The target was an ABM domain-containing protein from Sphingomonadaceae.

Target sequence: MAIGAFVTLTPKVGAAAELLERTVDVIADVRTEPGNLMSVTLRDPDQPEKIFLFEIYRDQAAIAAHKVAAHSVEKGPAVHALFGEPLHTAWFETVDWPEDPRS

Starting nanobody (VHH), numbered sequentially along the chain: QVQLQESGGGLVQAGGSLRLSCAASAANFSRYDFGWYRQAPGKERAAAAAATSAGGTYAADSVKGRFTISRDNAKNTVYLQMNSLKPEDTAVYYCAALSYSPWFTGYWGQGTQVTVSS

The two are predicted to dock like this:
């Protein structure tokens, strides 16, 4: 059973473009994690300043690895500094998800 | 705000064991994720182990099977049990408190030296 995350990033006023750029950059690194099965950066045209992430992790151990990954330590503070609100994450269990969706 | 203090480092012979402790002063200790990082001379700081508040654990390949992270919510303390120590495990070990989100926004301890002699 894989674990899904839907993440909402809300930038400080005036920081949306920079937050998007930095988020796309760090998400490219997240995709290199063995336990990250999918990470997609999304925008909602009706909420143009917000940034959304759709992510699937293999299991809780993969989430633990993600939390301490070098790119999280290196790039995370700069991303976090642009938040206007605390990051929000909704967690899900997969029901029908291939073990390796990128294959 | 979280303050972290590592202890338990020292000199140990190869093949030996050591347990590091990280005392945390934090409201809602049970909601934090924790990590142990290490920095060997001339190397970048790298993760050795992590534990999420949801019970997930991680150990780097170089220490898998030898190091075990654990936590005691009653004592607000995180541990790293290090077994079968090797000279290449010589490093300063840092405890880190991590947010429960997927992004790292953490607090660091000051570090404790572990030296493994041959």
């Amino acid at each position: 059973m894989a674990i899904g995350a839907f993440v909402t990033l809300t930038p400080k006023v005036g920081a949306a473009a920079e937050l998007l750029e930095r988020t796309v950059d760090v998400i490219a690194d997240v995709r290199t994690e063995p336990g990250n099965l999918m990470s997609v950066t999304l925008r909602d045209p009706d909420q143009p300043e917000k940034i959304f992430l759709f992510e699937i992790y293999r299991d809780q151990a993969a989430i633990a690895a993600h939390k301490v990954a070098a790119h999280s330590v290196e790039k995370g503070p700069a991303v976090h500094a642009l938040f206007g609100e605390p990051l929000h994450t909704a967690w899900f269990e997969t029901v029908d998800w291939p073990e390796d969706p990128r294959s | 705000q979280v303050q972290l203090q590592e202890s338990g480092g020292g000199l140990v012979q190869a093949g030996g064991s050591l347990r590091l402790s990280c005392a945390a002063s934090a409201a809602n200790f049970s909601r934090y994720d924790f990590g142990w990082y290490r920095q060997a001379p001339g190397k970048e700081r790298a993760a050795a182990a992590a534990a999420t508040s949801a019970g997930g654990t991680y150990a780097a390949d170089s220490v898998k099977g030898r190091f075990t992270i654990s936590r005691d919510n009653a004592k607000n303390t995180v541990y790293l049990q290090m077994n079968s120590l090797k000279p290449e495990d010589t490093a300063v070990y840092y405890c880190a408190a991590l947010s429960y989100s997927p992004w790292f926004t953490g607090y660091w301890g000051q570090g404790t030296q572990v030296t493994v002699s041959s």

All structures and effects described here were computed, and none was measured by experiment.

The first mutant combined S101G and W103T in CDR3. Binder Ser101 had contacted target Leu87 and made a backbone hydrogen bond to Lys67, while Trp103 had lain against target Val26, Leu53, Val79 and Leu87. The pair was predicted to be neutral, and the starting design was kept. Neither new residue held a steady contact, so the contacts did not explain why losing a large hydrophobic side chain cost so little.

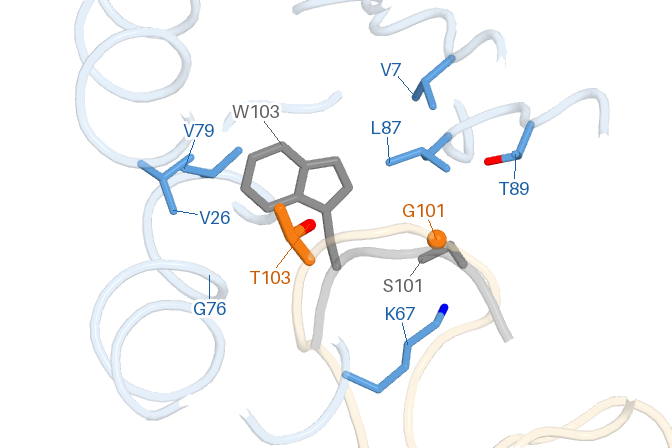
W103T and S101G near target Val26, Lys67, Val79 and Leu87, with old side chains in gray, new ones in orange and target residues in blue. Only one of the repeated predictions is pictured each time, with dashes for its possible hydrogen bonds; the text goes by what most predictions agree on, which may be fewer bonds.

Y58F and W103F replaced two aromatic residues with phenylalanine. Tyr58, in CDR2, had rested on target Ala64, Ala65 and Val68, and Trp103 on the hydrophobic patch around Val79. The calculation showed no preference, leaving the starting design in place. Both phenylalanines kept the earlier contacts, and Phe103 also reached target Leu9. Nonpolar rings apparently sufficed, without the tyrosine hydroxyl or indole nitrogen.

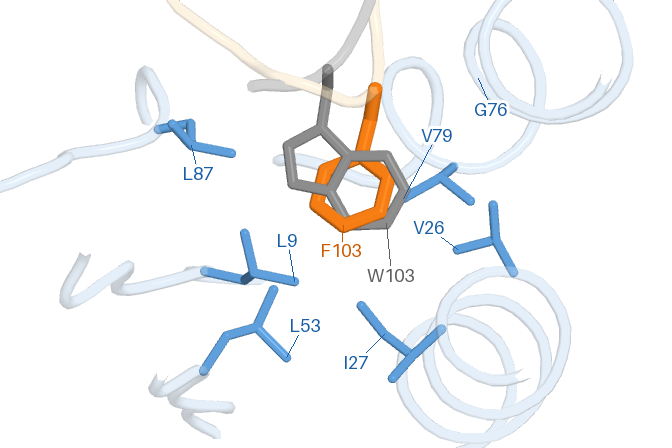
W103F among target Leu9, Val26, Leu53, Val79 and Leu87.

G56A added a methyl group in CDR2, where Gly56 had grazed target Gln60, Ala61 and Ala64, and W103G removed the side chain from the hydrophobic patch. This mutant underperformed the starting design in silico and could not be placed reliably on the target. Since threonine had been tolerated at 103, crowding at 56 was a plausible cause, although a glycine could also have loosened CDR3.

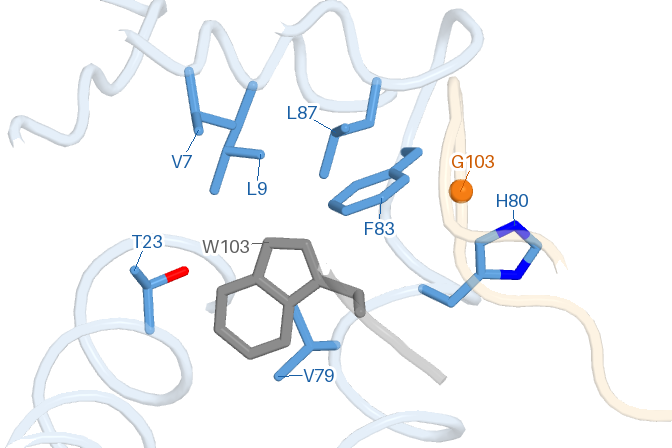
W103G overlaid on the earlier design's pose, near target Leu9, Val79, Phe83 and Leu87.

Next came G35V in CDR1 and T105D in CDR3. Binder Gly35 had lightly touched target Val68, and Thr105 had leaned on His80. The result was a predicted loss, with no dependable binding mode. Valine may have been too large for the space beside Val68, or the carboxylate may have been costly to bury.

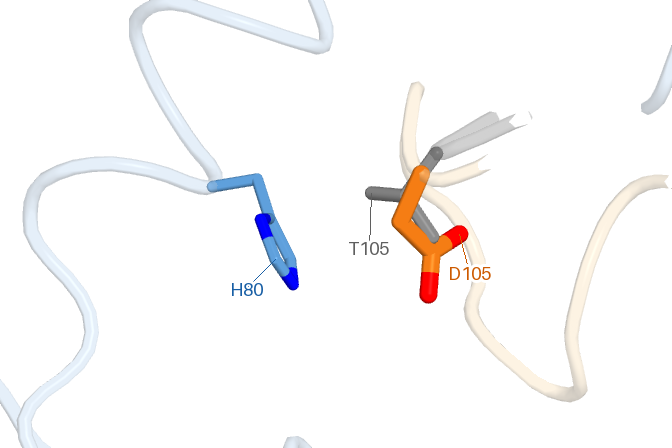
T105D overlaid on the earlier design's pose, beside target His80.

D33I and Y100D changed two binder residues that engaged target Lys67: Asp33 of CDR1 through packing and a salt bridge, and Tyr100 of CDR3 through a backbone hydrogen bond. The calculation strongly disfavored the pair, and the orientation of the nanobody became uncertain. Isoleucine cannot pair with a lysine's charge, and an aspartate at 100 apparently did not make up for that.

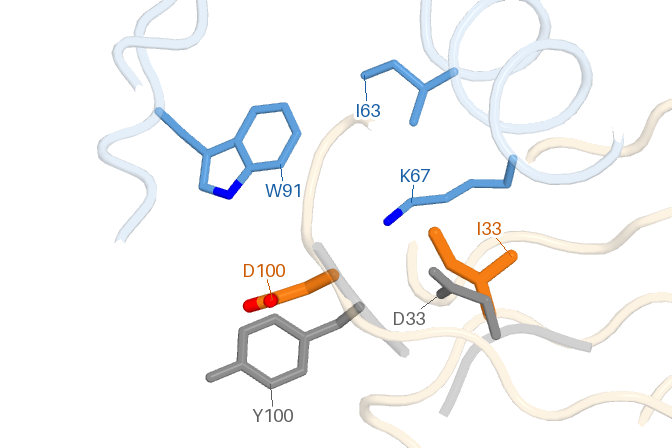
Y100D and D33I with target Ile63, Lys67 and Trp91.

In CDR2, A54E was combined with Y58W. Ala54 had only brushed target Gln60, whereas Tyr58 had covered Ala64, Ala65 and Val68. The mutant outperformed the starting design in silico and became the best design so far. Trp58 covered the same residues, and Glu54 remained peripheral. Elsewhere, framework Tyr37 gained a hydrogen bond to the backbone of target Val68, while Trp103 lost its hold on Leu87. A broad indole probably suited a helix face made of small nonpolar side chains, though neither change was tested alone.

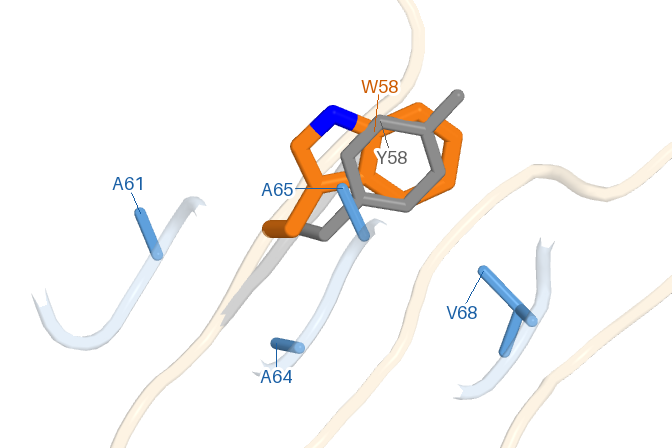
Y58W against target Ala61, Ala64, Ala65 and Val68.

D33Q and W103M were made on this new background, in which Asp33 still formed its salt bridge to target Lys67 but Trp103 had no persistent contact. A large predicted loss followed, and no credible complex was obtained. Glutamine is polar but uncharged, so this result, like that with D33I, suggested that the negative charge mattered. A contribution from Met103 could not be excluded.

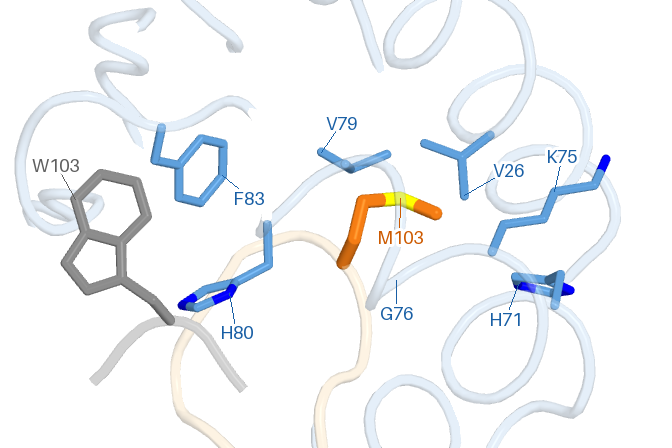
W103M overlaid on the earlier design's pose, near target Val26, Val79, His80 and Phe83.

S101G was then paired with F104Y. Ser101 by now had no stable contact, and Phe104 only skimmed target His80. These changes were predicted to be beneficial, and both were carried forward. The nanobody shifted on the target, and Tyr104 settled against Pro77 and His80, while Gly101 made no lasting contact. Tyrosine can stack on proline and histidine while exposing its hydroxyl to water, and glycine may have helped the loop adjust.

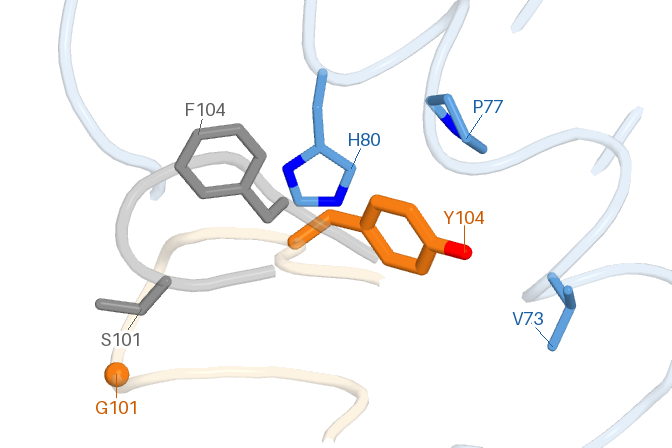
F104Y and S101G with target Val73, Pro77 and His80.

A50I and Y104W enlarged two interface residues. Ala50, in CDR2, had sat against target Ala64 and Val68, and Tyr104 against Pro77 and His80. The mutant greatly underperformed the best design so far in silico and lacked a well-defined pose. Either larger side chain may have overfilled a site that already fitted closely.

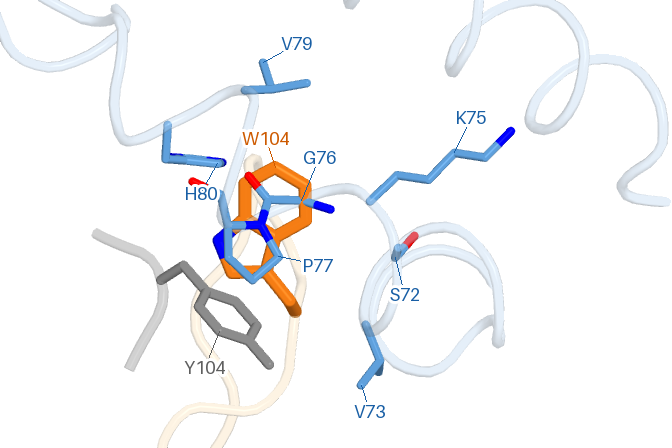
Y104W overlaid on the earlier design's pose, near target Gly76, Pro77 and His80.

G35W introduced an indole where the binder's glycine had just reached target Val68, and Y104I replaced the ring lying on Pro77 and His80. Together they were predicted to be highly deleterious, and the model found no convincing placement. Tryptophan probably lacked room at 35, and branched isoleucine would not have reproduced the flat face of tyrosine.

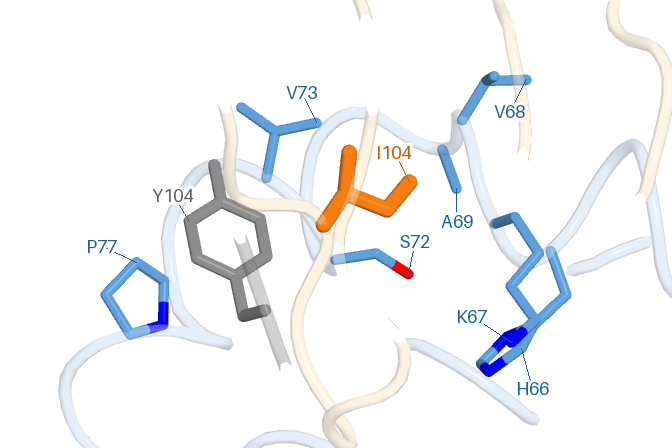
Y104I overlaid on the earlier design's pose, near target Ser72, Val73 and Pro77.

Another CDR2 mutant carried G56D and W58F. Gly56 had been in marginal contact with target Gln60 and Ala64, and Trp58 had spanned Ala61, Ala64, Ala65 and Val68. It was heavily disfavored by the calculation, with no reliable pose. Phenylalanine had earlier been an acceptable substitute for tyrosine at 58, so the smaller ring seemed unlikely to explain the whole loss. A charged side chain at 56, close to the target helix, was the stronger suspect.

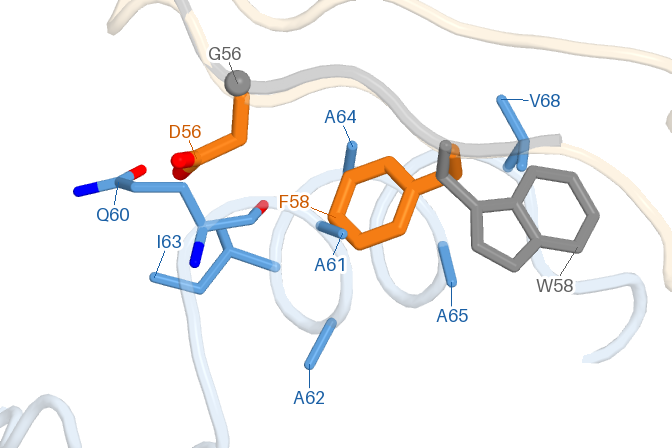
W58F and G56D overlaid on the earlier design's pose, along target Gln60, Ala61, Ala64 and Val68.

S99D and P102A altered CDR3, where Ser99 had made glancing contact with target Lys67 and Pro102 had rested on Pro86. The outcome was a predicted gain, making this the best design so far. The pose moved again: Ala102 met target His80, binder Leu98 contacted Lys67, and Trp103 left Pro86 for Val26 and Ile27. Asp99 had no steady partner. Removing the proline may have freed the loop to seat its tryptophan better, though the two changes were not separated.

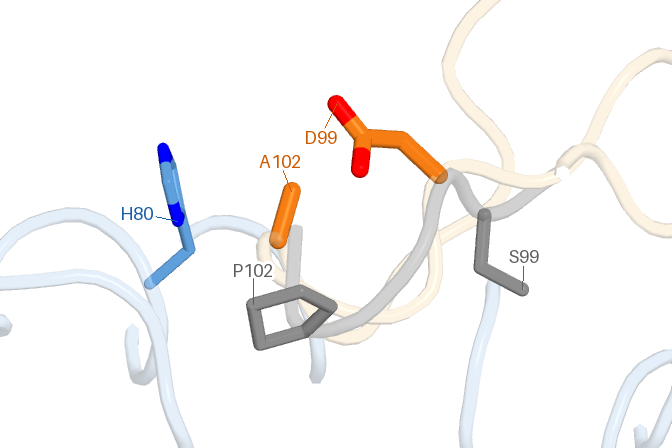
P102A and S99D near target His80, with the old binder overlaid on the new pose.

G35P was tested with the CDR2 change T57I. Gly35 had lain at the edge of contact with target Val68, as had Thr57 with Ala61 and Ala64. The predicted loss was large. Pro35 did press on Val68, and binder Glu54 gained a salt bridge to Lys67, but Ile57 remained marginal. Meanwhile binder Ala50 lost Ala64 and Val68, and Thr52 lost Ile63. Added bulk at 35 may have levered CDR2 away from the helix.

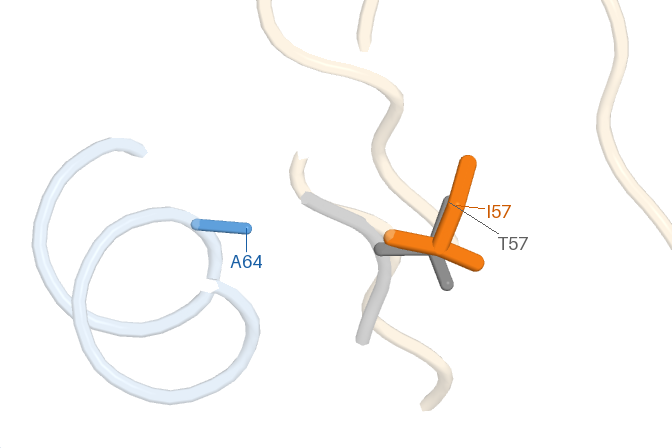
T57I beside target Ala64.

G35R and G101D replaced two binder glycines with charged residues. Gly35 had bordered target Val68, and Gly101 had loosely approached His80, Phe83, Pro86 and Leu87. The calculation disfavored the mutant by a wide margin and could not settle on a binding mode. Both charges would have faced largely nonpolar surfaces. Valine, tryptophan, proline and arginine at 35 had now all accompanied losses, consistent with a shortage of space there.

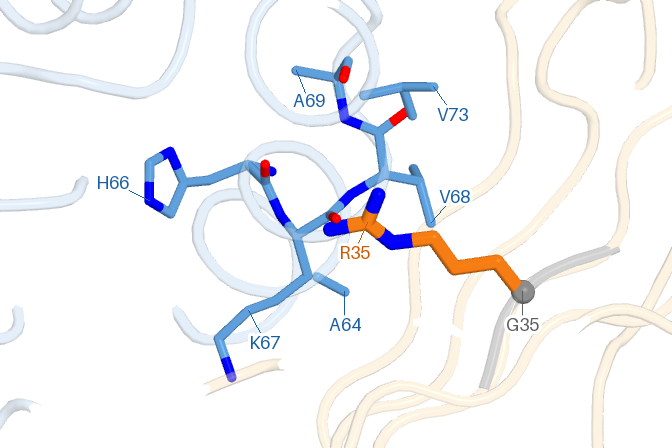
G35R overlaid on the earlier design's pose, near target Lys67, Val68 and Val73.

L98Q and T105M lay toward opposite ends of CDR3. Leu98 had packed against target Lys67, while Thr105 had only grazed Lys67 and Val73. This mutant was favored by the calculation, and both changes were retained. Met105 now lay against Lys67, Gln98 barely reached it, and Ala102 lost its contact with His80. Flexible methionine may have covered the aliphatic stem of the lysine better than leucine had, although the gain belonged to the pair.

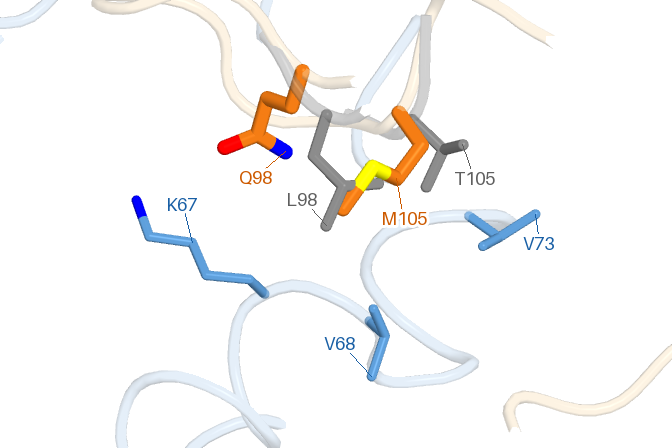
T105M and L98Q with target Lys67, Val68 and Val73.

E54D shortened a side chain on the fringe of target Gln60 and Trp91. G101S, made with it, restored serine where Gly101 now formed a backbone-to-backbone hydrogen bond with Leu87. The combination was predicted to be deleterious. Ser101 lacked that bond and only brushed His80, Pro86 and Leu87. Asp54 still skimmed Gln60, and binder Trp58 lost Ala61. The missing hydrogen bond was a plausible cause, though the shorter acid may have contributed.

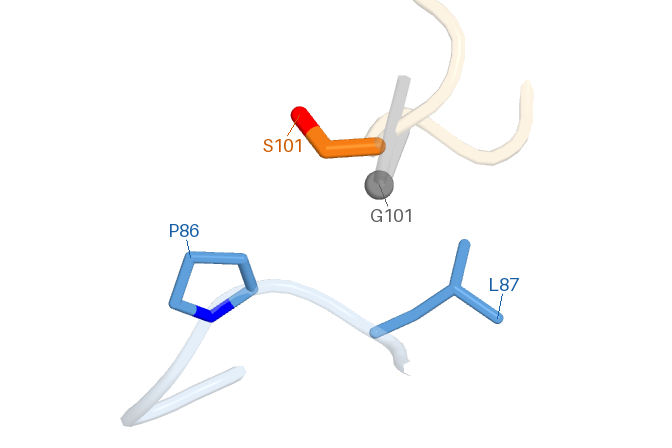
G101S beside target Pro86 and Leu87.

G56R and G101A added side chains at the glycine near target Gln60 and Ala64 and at the glycine bonded to Leu87. In silico, the mutant fell far short of the best design so far, and its position on the target was unresolved. Arginine may not have fitted against the helix, but this mutant alone could not distinguish that from an effect of Ala101.

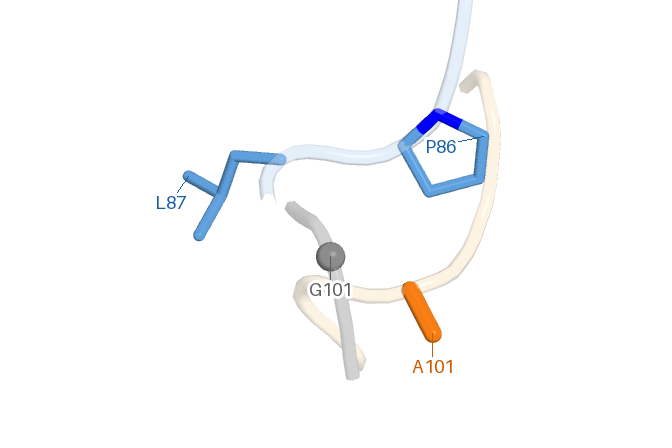
G101A overlaid on the earlier design's pose, beside target Pro86 and Leu87.

G101A was also combined with W103F. Gly101 had supplied the bond to target Leu87, and Trp103 had nestled among Leu9, Val26, Leu53, Val79, Phe83 and Leu87. The predicted effect was neutral, and the changes were not adopted. Ala101 preserved the backbone bond. Phe103 gave up Leu9 and Leu53 for Gly76 and His80 while keeping its other contacts, and Trp58 lost Ala61. A small residue at 101 and an aromatic ring at 103 thus seemed sufficient, pointing to G56R as the main liability in the preceding mutant.

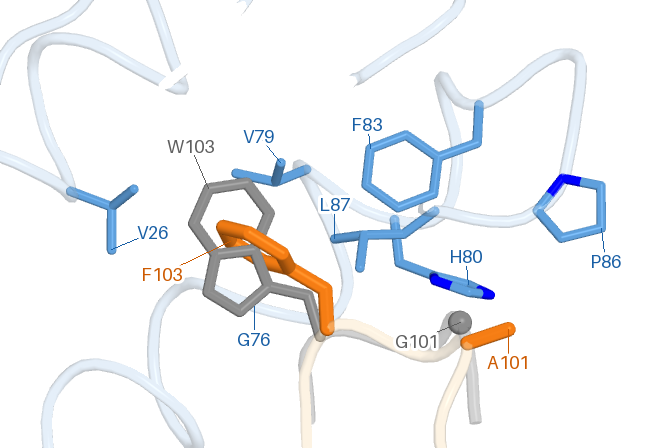
W103F and G101A with target Val26, Val79, His80, Phe83 and Leu87.

T52V and G56L made CDR2 more hydrophobic. Thr52 had contacted target Ile63 and Ala64, and Gly56 had passed close to Gln60 and Ala64. They were predicted to be severely deleterious, and no trustworthy pose emerged. Valine resembles threonine in shape, although it lacks the hydroxyl. Every replacement of Gly56 had accompanied a loss regardless of charge, suggesting that this position needed glycine's small size or backbone freedom.

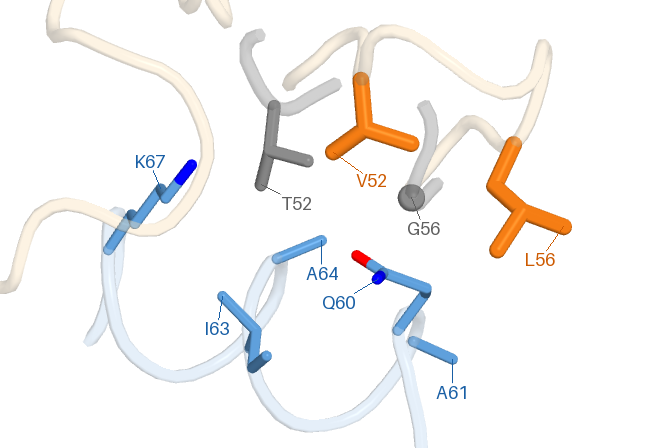
T52V and G56L overlaid on the earlier design's pose, near target Gln60, Ile63 and Ala64.

The best design overall carried A54E, Y58W, L98Q, S99D, S101G, P102A, F104Y and T105M. It showed a large predicted gain over the starting nanobody, and its interface was modelled with confidence.

Final sequence: QVQLQESGGGLVQAGGSLRLSCAASAANFSRYDFGWYRQAPGKERAAAAAATSEGGTWAADSVKGRFTISRDNAKNTVYLQMNSLKPEDTAVYYCAAQDYGAWYMGYWGQGTQVTVSS

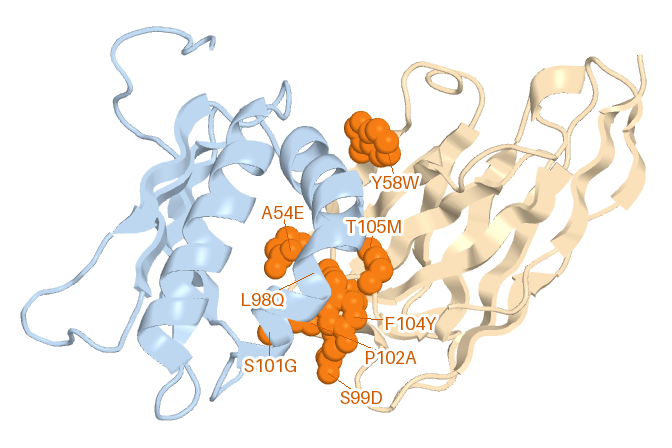
The final complex, with the target in pale blue, the binder in pale orange and the side chains that differ from the start as orange spheres.

The predictions favored a binder that fitted closely along the target surface from Ala61 to Val68. A broad aromatic residue at 58, best represented by tryptophan, covered its alanines and Val68. Small Ala47, Ala50 and Thr52 completed the packing, and Tyr37 contacted Val68 and Val73 while hydrogen-bonding to the Val68 backbone. Target Lys67 was best met by a negative charge at 33, with Met105 packed alongside.

In CDR3, the predictions favored glycine or alanine at 101 for the backbone bond to target Leu87, tryptophan or phenylalanine at 103 for the hydrophobic patch around Val26, Val79, Phe83 and Leu87, and tyrosine at 104 against Gly76, Pro77 and His80. They argued against replacing Gly35 or Gly56 and against removing the charge of Asp33. More tentatively, they disfavored enlarging Ala50, exchanging Tyr104 for tryptophan or isoleucine, and placing serine or aspartate at 101 in the remodelled loop. Because every mutant carried paired changes, these preferences for individual positions remained inferences.